Antibody Fv designs against a MarR family regulator

The target is a MarR family winged helix-turn-helix transcriptional regulator from Bacillus thuringiensis.

Target sequence: MDRSGYLLLKLLAAEGPLSIRVIAEIFHLNMSTVSRQVRTLESGGLVNRKSEEFDARVRIISMTDDGKNKLESSRKYRWESYMEVLVDWSENEKNIFESLLTRLNRAIEKRRKLQ

Starting Fv (heavy chain HC and light chain LC, each numbered sequentially): VH: QVQLVQSGAEVKKPGSSVKVSCKASGYKITLYDIHWVRQAPGQGLEWIGYIDPEDGETEYNQKFKDKATITADESTNTAYMELSSLRSEDTAVYYCARLAKGLAYWGQGTLVTVSS VL: DIQMTQSPSTLSASVGDRVTITCSASSSVDYLHWYQQKPGKAPKLLIYTASKLQSGVPARFSGSGSGTEFTLTISSLQPDDFATYYCHQSDNTPLTFGQGTKVEVK

The predicted pose of the binder on its target:
Amino acid sequence: MDRSGYLLLKLLAAEGPLSIRVIAEIFHLNMSTVSRQVRTLESGGLVNRKSEEFDARVRIISMTDDGKNKLESSRKYRWESYMEVLVDWSENEKNIFESLLTRLNRAIEKRRKLQ
Amino acid sequence: QVQLVQSGAEVKKPGSSVKVSCKASGYKITLYDIHWVRQAPGQGLEWIGYIDPEDGETEYNQKFKDKATITADESTNTAYMELSSLRSEDTAVYYCARLAKGLAYWGQGTLVTVSS
Amino acid sequence: DIQMTQSPSTLSASVGDRVTITCSASSSVDYLHWYQQKPGKAPKLLIYTASKLQSGVPARFSGSGSGTEFTLTISSLQPDDFATYYCHQSDNTPLTFGQGTKVEVK
Repeated sequence: MDRSGYLLLKLLAAEGPLSIRVIAEIFHLNMSTVSRQVRTLESGGLVNRKSEEFDARVRIISMTDDGKNKLESSRKYRWESYMEVLVDWSENEKNIFESLLTRLNRAIEKRRKLQ
Repeated sequence: QVQLVQSGAEVKKPGSSVKVSCKASGYKITLYDIHWVRQAPGQGLEWIGYIDPEDGETEYNQKFKDKATITADESTNTAYMELSSLRSEDTAVYYCARLAKGLAYWGQGTLVTVSS
Repeated sequence: DIQMTQSPSTLSASVGDRVTITCSASSSVDYLHWYQQKPGKAPKLLIYTASKLQSGVPARFSGSGSGTEFTLTISSLQPDDFATYYCHQSDNTPLTFGQGTKVEVK
């Protein structure tokens, strides 16, 4: 899953179902660009167009269970998101950060399993 | 239950045109794109293009840009593909299909035979 | 355009065999699907997004791979599985299919 797909799923996880127009406004992209991104994700079953809570005339984009699972397991895209923030850091600093972040995530996961 | 039902087989002369229909049932056609795929006799599958029936947006494989015209009619829940200036190499089975989680729903196919 | 190449083109097998079909993409794809087609019938989706089993498809079918190399596996071939199989990418238009793999009786 590429960067644009990851960001779109992350948005839907945070905000719930959204129209293409609203997604385009949030990302500052034209609707045609967002429509292509949605179409690609839908072809993979990560999002779908829903009318469950809306009039059938309004198309709302929502994340599927497959999309949620893909988002949660996408450690590479989470790391790349951090690397964009850390662009001015040395390779050594980035490596140390990755190691410490891995330790933190393992500790959080262990705590979650003990609940 | 989602179903795509296509119009029947056609026999056409070179130079004519044909319009194949794809009627959706079990859902509103405006919710998902409709794709068209062809299969020449003994050959593999080849993507022609799609339409978003909500707003009429289309995209075509460059190979078929001047051959195929894809349309949709929300009021009849039906998509169409018209093939123009038919030649013998346009002889094929033409499928419509709905793209979501792959091409999960296919029409039964429409054989178009072009012969003199 | 992303080119999809399947191997082998034809495969002879017996009921009970483990069958493996490969699909190679000319550039990395995320959304790779597998279809089964029998003569005179429309293709039937088996696997979507490399490894997800479509509803109603027997568990003997599985998909794997990522990037440019993908595999469809039938763990124990059944009489109903003699057919032609296609891979398909939906990452970028034009959407493209592999040339097909015919699985036929030995």

All structures and binding changes here are computed predictions, not measurements.

Design 1. The edits are HC L31->D/LC L95->W. HC L31 only grazes target R49 and R59, and LC L95 has no steady contact. The predicted verdict is stabilizing for binding, so this becomes the running best. LC W95 packs on target S43, while HC D31 stays peripheral. Added packing and an acid near arginines could both help.

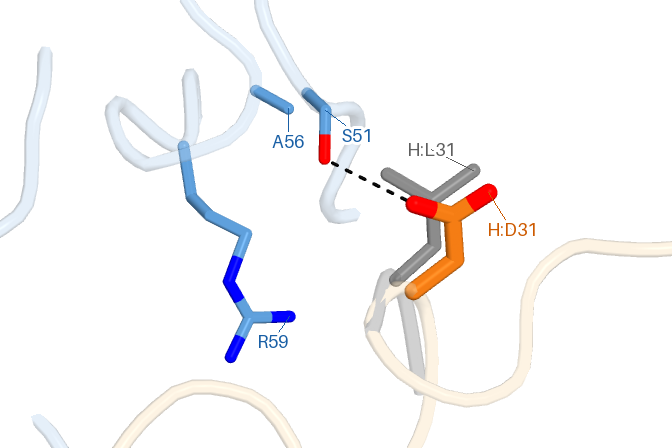
HC L31->D near target S51, A56 and R59, with the old side chain gray, the new one orange and the target's residues blue. Only one of the repeated predictions is pictured each time, with dashes for its possible hydrogen bonds; some don't hold up in repeat predictions, and the text doesn't count them.

Design 2. In HC D33->N/HC L99->A/LC S90->E, the aspartate being replaced forms salt bridges with target R39 and R49, the leucine packs on S43, and the serine hydrogen-bonds to S43. The combination badly hurts predicted binding and is dropped. No reliable pose emerges, so the cause is uncertain, though charge pairing and the fit around S43 are both at stake.

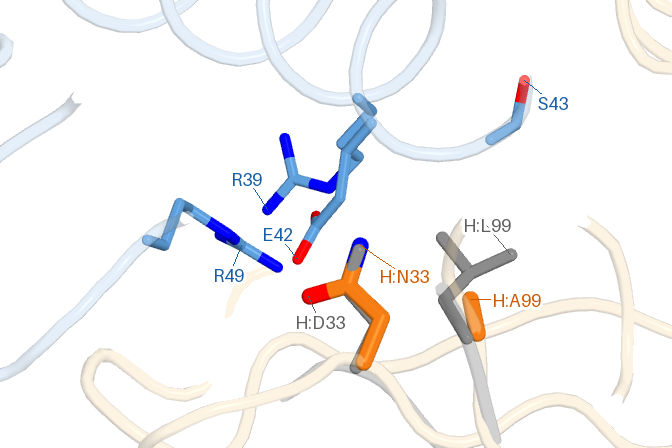
HC D33->N/HC L99->A laid onto the earlier design's pose, with target R39, E42, S43 and R49.

Design 3. Next is HC D52->S/HC G102->T/LC N92->A. HC D52 pairs with target R39, R49 and R59, HC G102 makes a backbone hydrogen bond with S43, and LC N92 has no steady partner. Predicted binding heads downward, and the running best stays. HC T102 keeps the backbone bond, but HC S52 merely brushes R39. Leaving the arginine cluster without this countercharge is the likely cost.

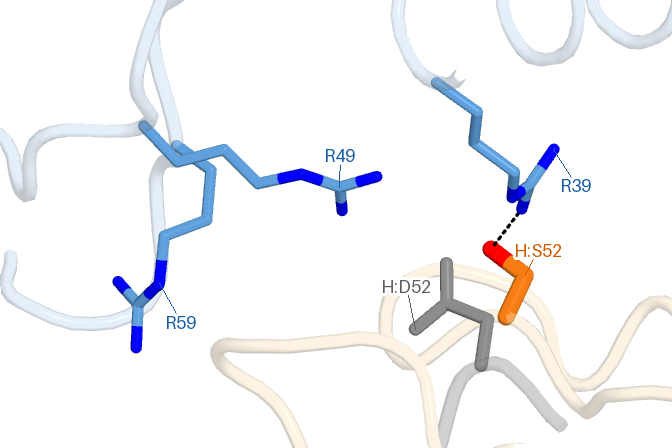
HC D52->S with target R39, R49 and R59.

Design 4. HC D52->F/LC Y48->N/LC T93->Y replaces the same aspartate, a framework tyrosine that hydrogen-bonds to target D66, and a threonine with no steady contact. The model's summary is a setback, so none is kept. HC F52 packs on target R49 and R59, LC N48 bonds to the S43 backbone, and LC Y93 rests on R36. These gains apparently cannot replace the lost salt bridges.

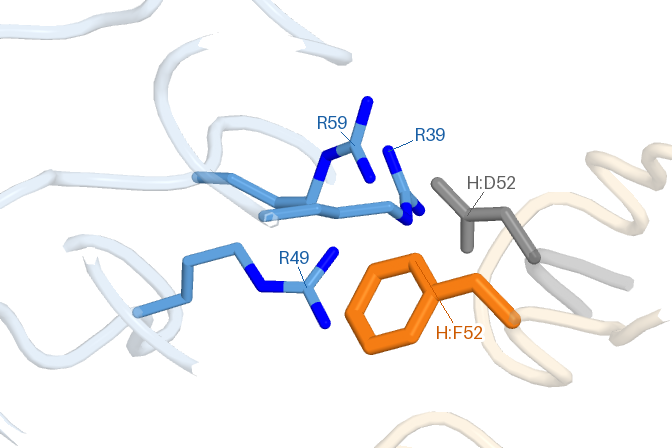
HC D52->F with target R39, R49 and R59.

Design 5. HC Y32->W/LC Y48->R changes a tyrosine loosely touching target E42, R49 and R59, plus the one bonded to D66. With these applied, predicted binding is about maintained, and the running best stands. HC W32 packs on target R49, and LC R48 forms a salt bridge with D66. Backbone bonds from CDR-H3 rearrange and LC Y31 loses target G44, so gains and losses may cancel.

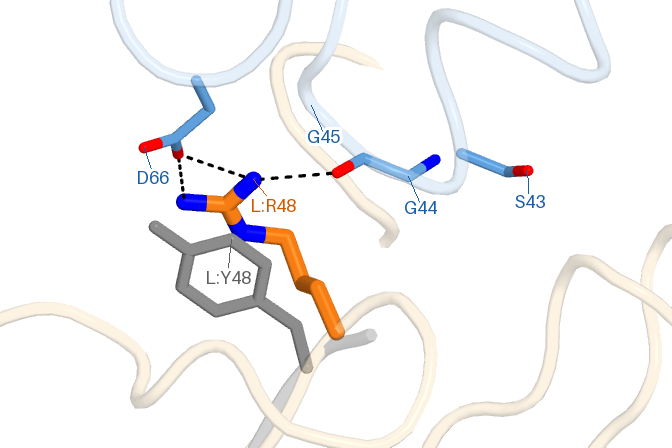
LC Y48->R with target S43, G44, G45 and D66.

Design 6. HC E57->L/LC Y48->K replaces a glutamate paired with target R39 and, again, the tyrosine bonded to D66. The pair is predicted to be strongly destabilizing for binding and is discarded. HC L57 only skims target S35 and R39, and LC K48 finds no steady partner. Both polar links go, but that alone may not explain so large a drop.

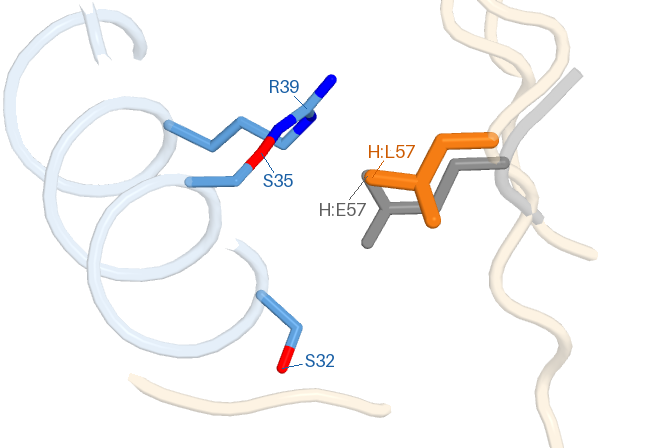
HC E57->L with target S32, S35 and R39.

Design 7. LC Y31->R/LC Y48->V swaps the ring lying on target T40, G44 and L46 along with the D66 partner. Evaluated in the model, this hurts binding severely, and it is not kept. The Fv has no dependable pose. A flexible, charged arginine is plausibly a poor substitute for a ring on that largely nonpolar patch, although the valine may contribute.

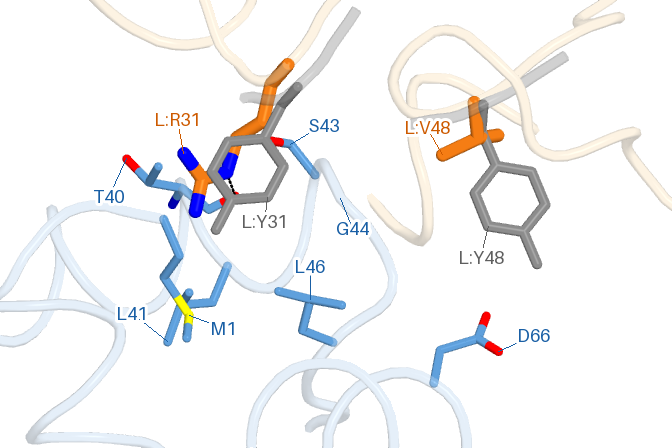
LC Y31->R/LC Y48->V with target T40, L41, G44, L46 and D66.

Design 8. LC Y48->L/LC S90->A removes the hydroxyls that bond to target D66 and S43, respectively. Predicted binding moves in neither direction, leaving the running best in place. LC L48 packs on target G44, and the LC A90 backbone bonds to T40. Neither hydroxyl seems essential when other contacts can form.

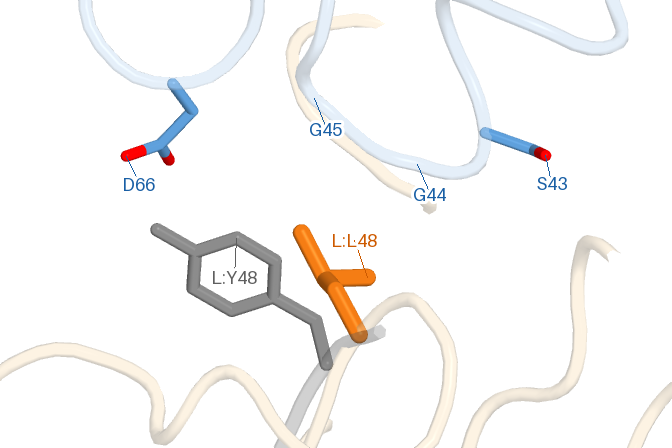
LC Y48->L with target S43, G44, G45 and D66.

Design 9. The edits are HC A100->H/LC Y31->F. The CDR-H3 alanine lightly touches target E42, and the CDR-L1 tyrosine covers T40, G44 and L46. The prediction is an improvement, and this is the new running best. LC F31 keeps that packing and adds target L41, while HC H100 sits loosely by E42 and N48. LC Y48 loses its bond to D66. A fully nonpolar ring may suit the leucines better, but the histidine could share the credit.

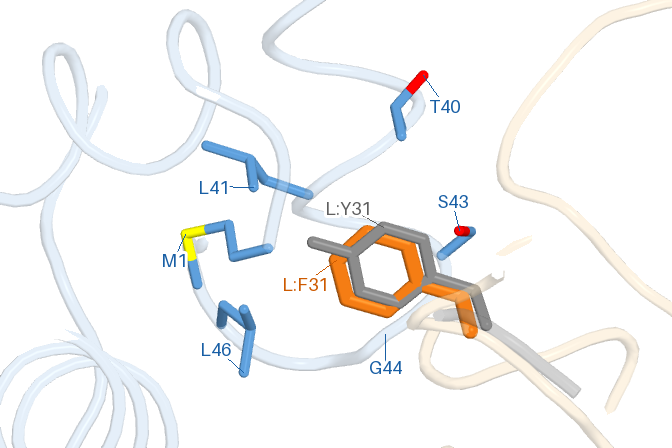
LC Y31->F with target T40, L41, G44 and L46.

Design 10. HC D33->S/HC H100->G/LC F31->Y changes the aspartate paired with target R39 and R49, the histidine near E42 and N48, and the ring that reaches L41. Binding is expected to be sharply reduced, so the running best holds. HC S33 makes no salt bridges, HC D52 loses target R59, and LC Y31 misses L41. A weakened charge network probably adds to the cost of giving up design 9's edits.

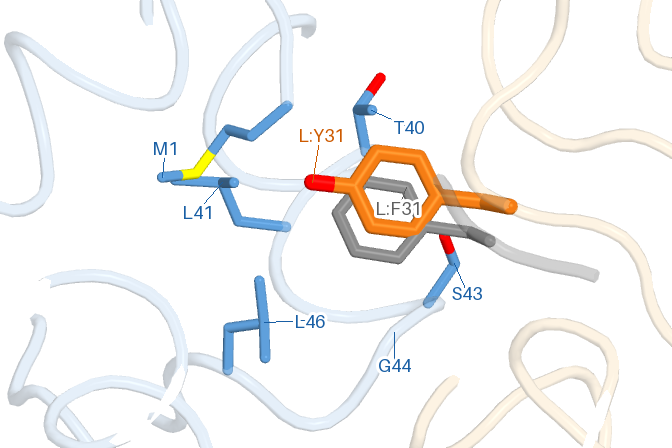
LC F31->Y with target T40, L41, G44 and L46.

Design 11. In HC T30->D/HC L99->Q/LC S90->H, the threonine's backbone bonds to target R59, and the leucine and serine both contact S43. The computed verdict is heavily destabilizing, and the edits are dropped. HC D30 keeps the backbone bond, HC Q99 bonds to the target R39 backbone, and LC H90 bonds to and packs on S43. LC W95 loses S43, which suggests that the histidine crowds the site or the glutamine spoils its nonpolar packing.

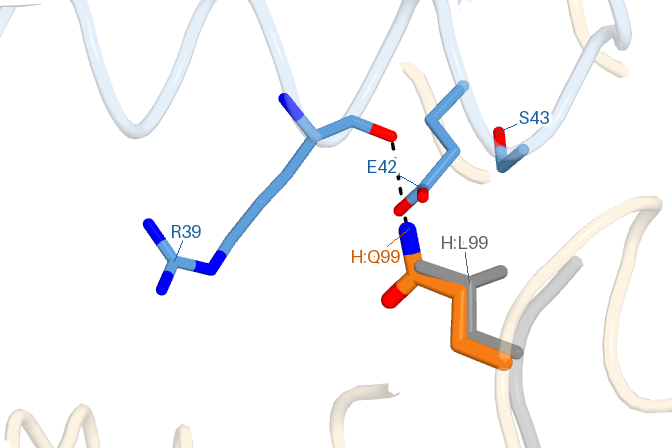
HC L99->Q with target R39, E42 and S43.

Design 12. HC D33->F/LC D30->S replaces two acids. The first pairs with target R39 and R49, and the second pairs with K70 and bonds to the M1 and D2 backbone. This greatly hurts modelled binding and is set aside. With no trustworthy pose to inspect, lost charge pairing on both chains is only the likeliest guess.

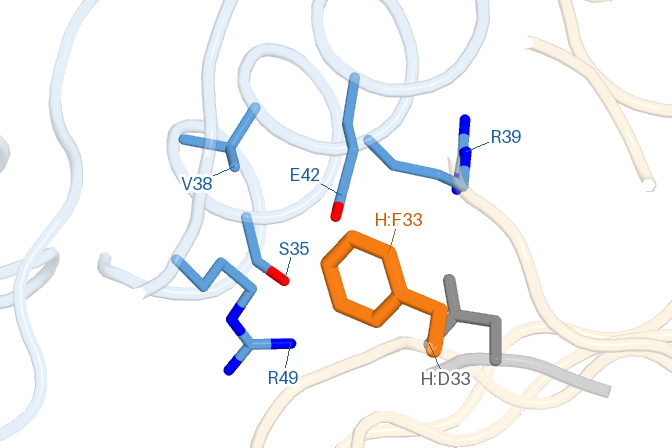
HC D33->F with target S35, R39, E42 and R49.

Design 13. Now comes HC E57->A/HC L99->I/HC A104->N. The glutamate pairs with target R39, the leucine packs on S43, and the alanine has no steady contact. Predicted binding heads upward, making this the running best. HC I99 still packs on target S43, HC A57 barely reaches R39, and HC N104 finds no partner. The contacts don't explain the gain. The HC E57 salt bridge looks dispensable, so design 6 may have suffered from the particular leucine or lysine introduced.

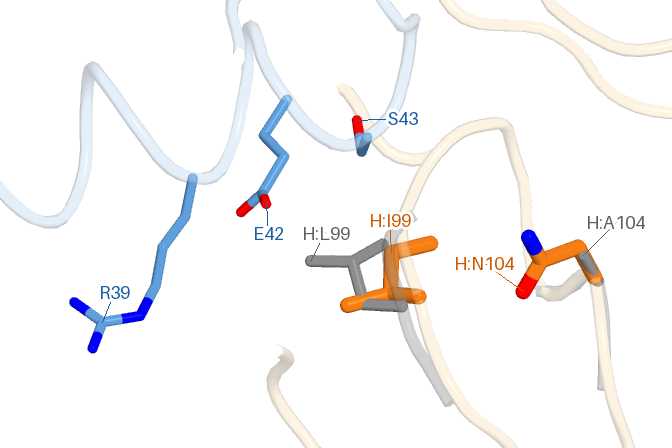
HC L99->I/HC A104->N with target R39, E42 and S43.

Design 14. HC Y32->F/LC K52->N changes a tyrosine grazing target E42 and R49 and a lysine paired with D66. The model calls it a neutral change, and the running best stays. HC F32 sits much as the tyrosine did, while LC N52 loses the salt bridge. That link to target D66 appears to add little.

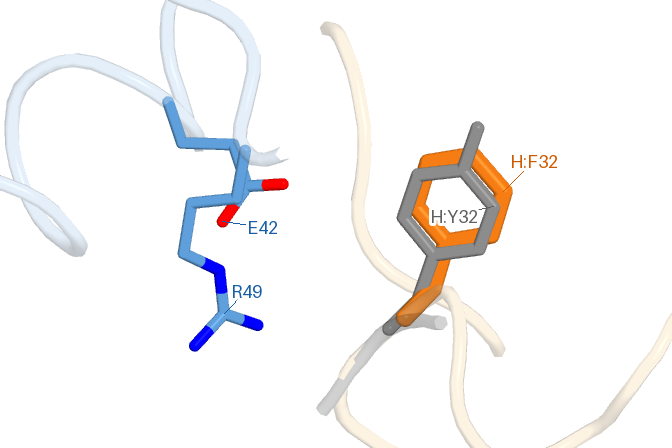
HC Y32->F with target E42 and R49.

Design 15. HC T30->V/LC S90->R replaces a threonine now just brushing target R59 and the serine bonded to S43. With these applied, predicted binding is greatly reduced, and neither is kept. No convincing pose is found. Glutamate, histidine and arginine at LC 90 all accompany large drops whereas alanine is tolerated, so limited space is a reasonable inference.

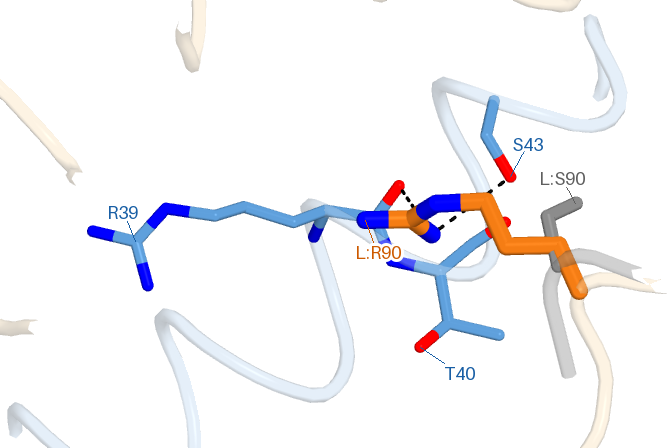
LC S90->R with target R39, T40 and S43.

Design 16. In HC Y32->T/HC E54->D, the tyrosine lies loosely by target E42 and R49, and the glutamate packs on A56 and R59. The predicted effect is destabilizing, so the running best is unchanged. HC D54 gains a salt bridge with target R59 but gives up A56, and HC T32 only grazes R49. The shorter reach may matter, as may losing the ring, since designs with tryptophan or phenylalanine at HC 32 hold level.

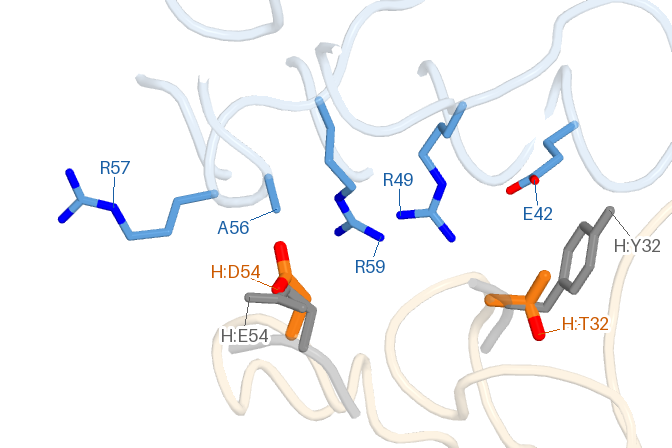
HC Y32->T/HC E54->D with target E42, R49, A56 and R59.

Design 17. HC D33->G/HC D52->N/HC I99->V changes both aspartates facing the target's arginine cluster and shortens the side chain on S43. The set badly hurts predicted binding and is discarded. The pose shifts, HC G33 has no steady contact, and HC N52 hardly touches target R49, though HC V99 stays on S43. HC E59 picks up target R36 and R39, apparently too little to replace the central acids.

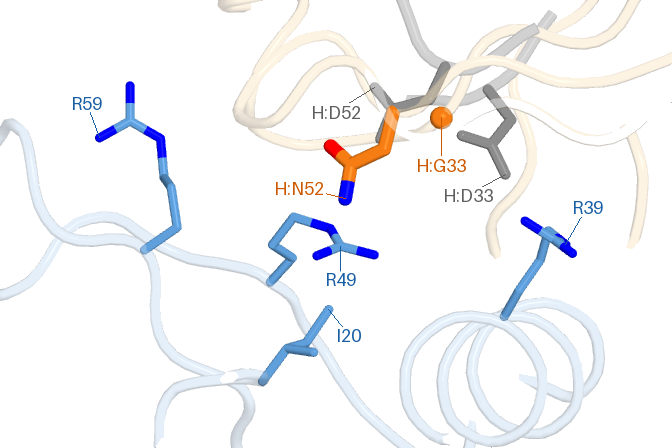
HC D33->G/HC D52->N with target R39, R49 and R59.

Design 18. HC D33->N/LC D30->Y replaces the acid paired with target R39 and R49 and the one contacting M1 and K70. Predicted binding heads steeply downward, and the edits are dropped. No reliable pose results. Asparagine keeps roughly the shape of aspartate, so charge may be what counts at HC 33, but the LC edit could also be responsible.

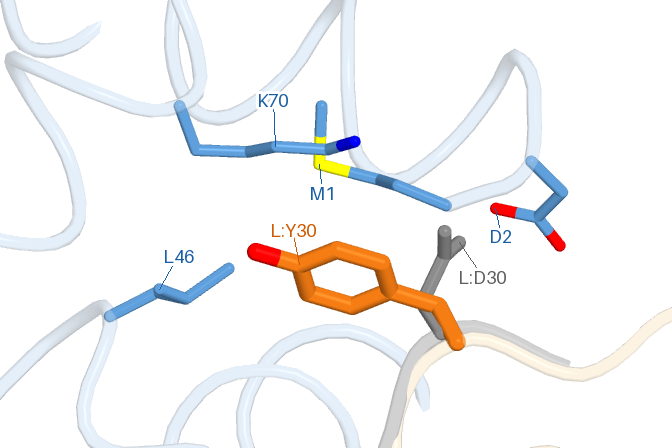
LC D30->Y with target M1, D2, L46 and K70.

The overall best is design 13, carrying HC L31->D/HC E57->A/HC L99->I/HC A100->H/HC A104->N/LC Y31->F/LC L95->W. It is predicted to bind far better than the start, with moderate confidence in the modelled interface.

Final sequence: VH: QVQLVQSGAEVKKPGSSVKVSCKASGYKITDYDIHWVRQAPGQGLEWIGYIDPEDGATEYNQKFKDKATITADESTNTAYMELSSLRSEDTAVYYCARIHKGLNYWGQGTLVTVSS VL: DIQMTQSPSTLSASVGDRVTITCSASSSVDFLHWYQQKPGKAPKLLIYTASKLQSGVPARFSGSGSGTEFTLTISSLQPDDFATYYCHQSDNTPWTFGQGTKVEVK

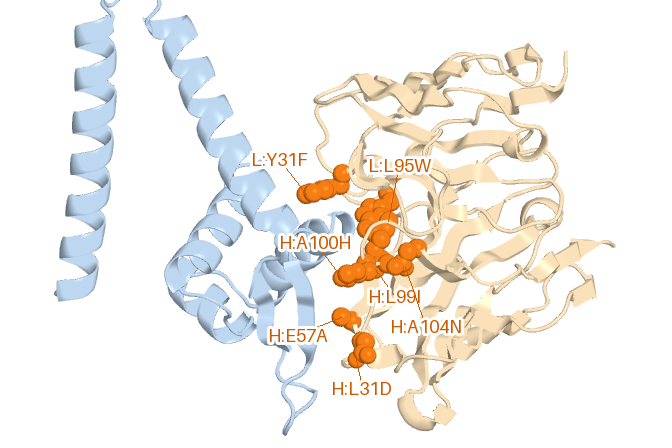
The whole final complex, with the target pale blue, the binder pale orange and the side chains that differ from the start as orange spheres.

What does this target want? No edit is tested alone, so these are patterns. Above all, the predictions favor aspartates at HC 33 and HC 52, facing the target's R39, R49 and R59 cluster. Every design that replaces either is predicted to bind worse.

Around target S43, they favor leucine or isoleucine at HC 99, tryptophan at LC 95 and a small residue at LC 90, with HC G102 supplying a backbone hydrogen bond. The patch formed by target T40, L41, G44 and L46 suits a ring at LC 31, probably phenylalanine. HC H100 adds contact with target E42 and N48 in the final model. A ring at HC 32 and glutamate at HC 54 look worth keeping. So does LC D30, though it is only ever changed together with HC D33.

The predictions argue against neutralizing the central acids, putting bulk or charge at LC 90, using a smaller or polar residue at HC 99, and placing arginine at LC 31. Extra links to target D66 bring no evident predicted benefit.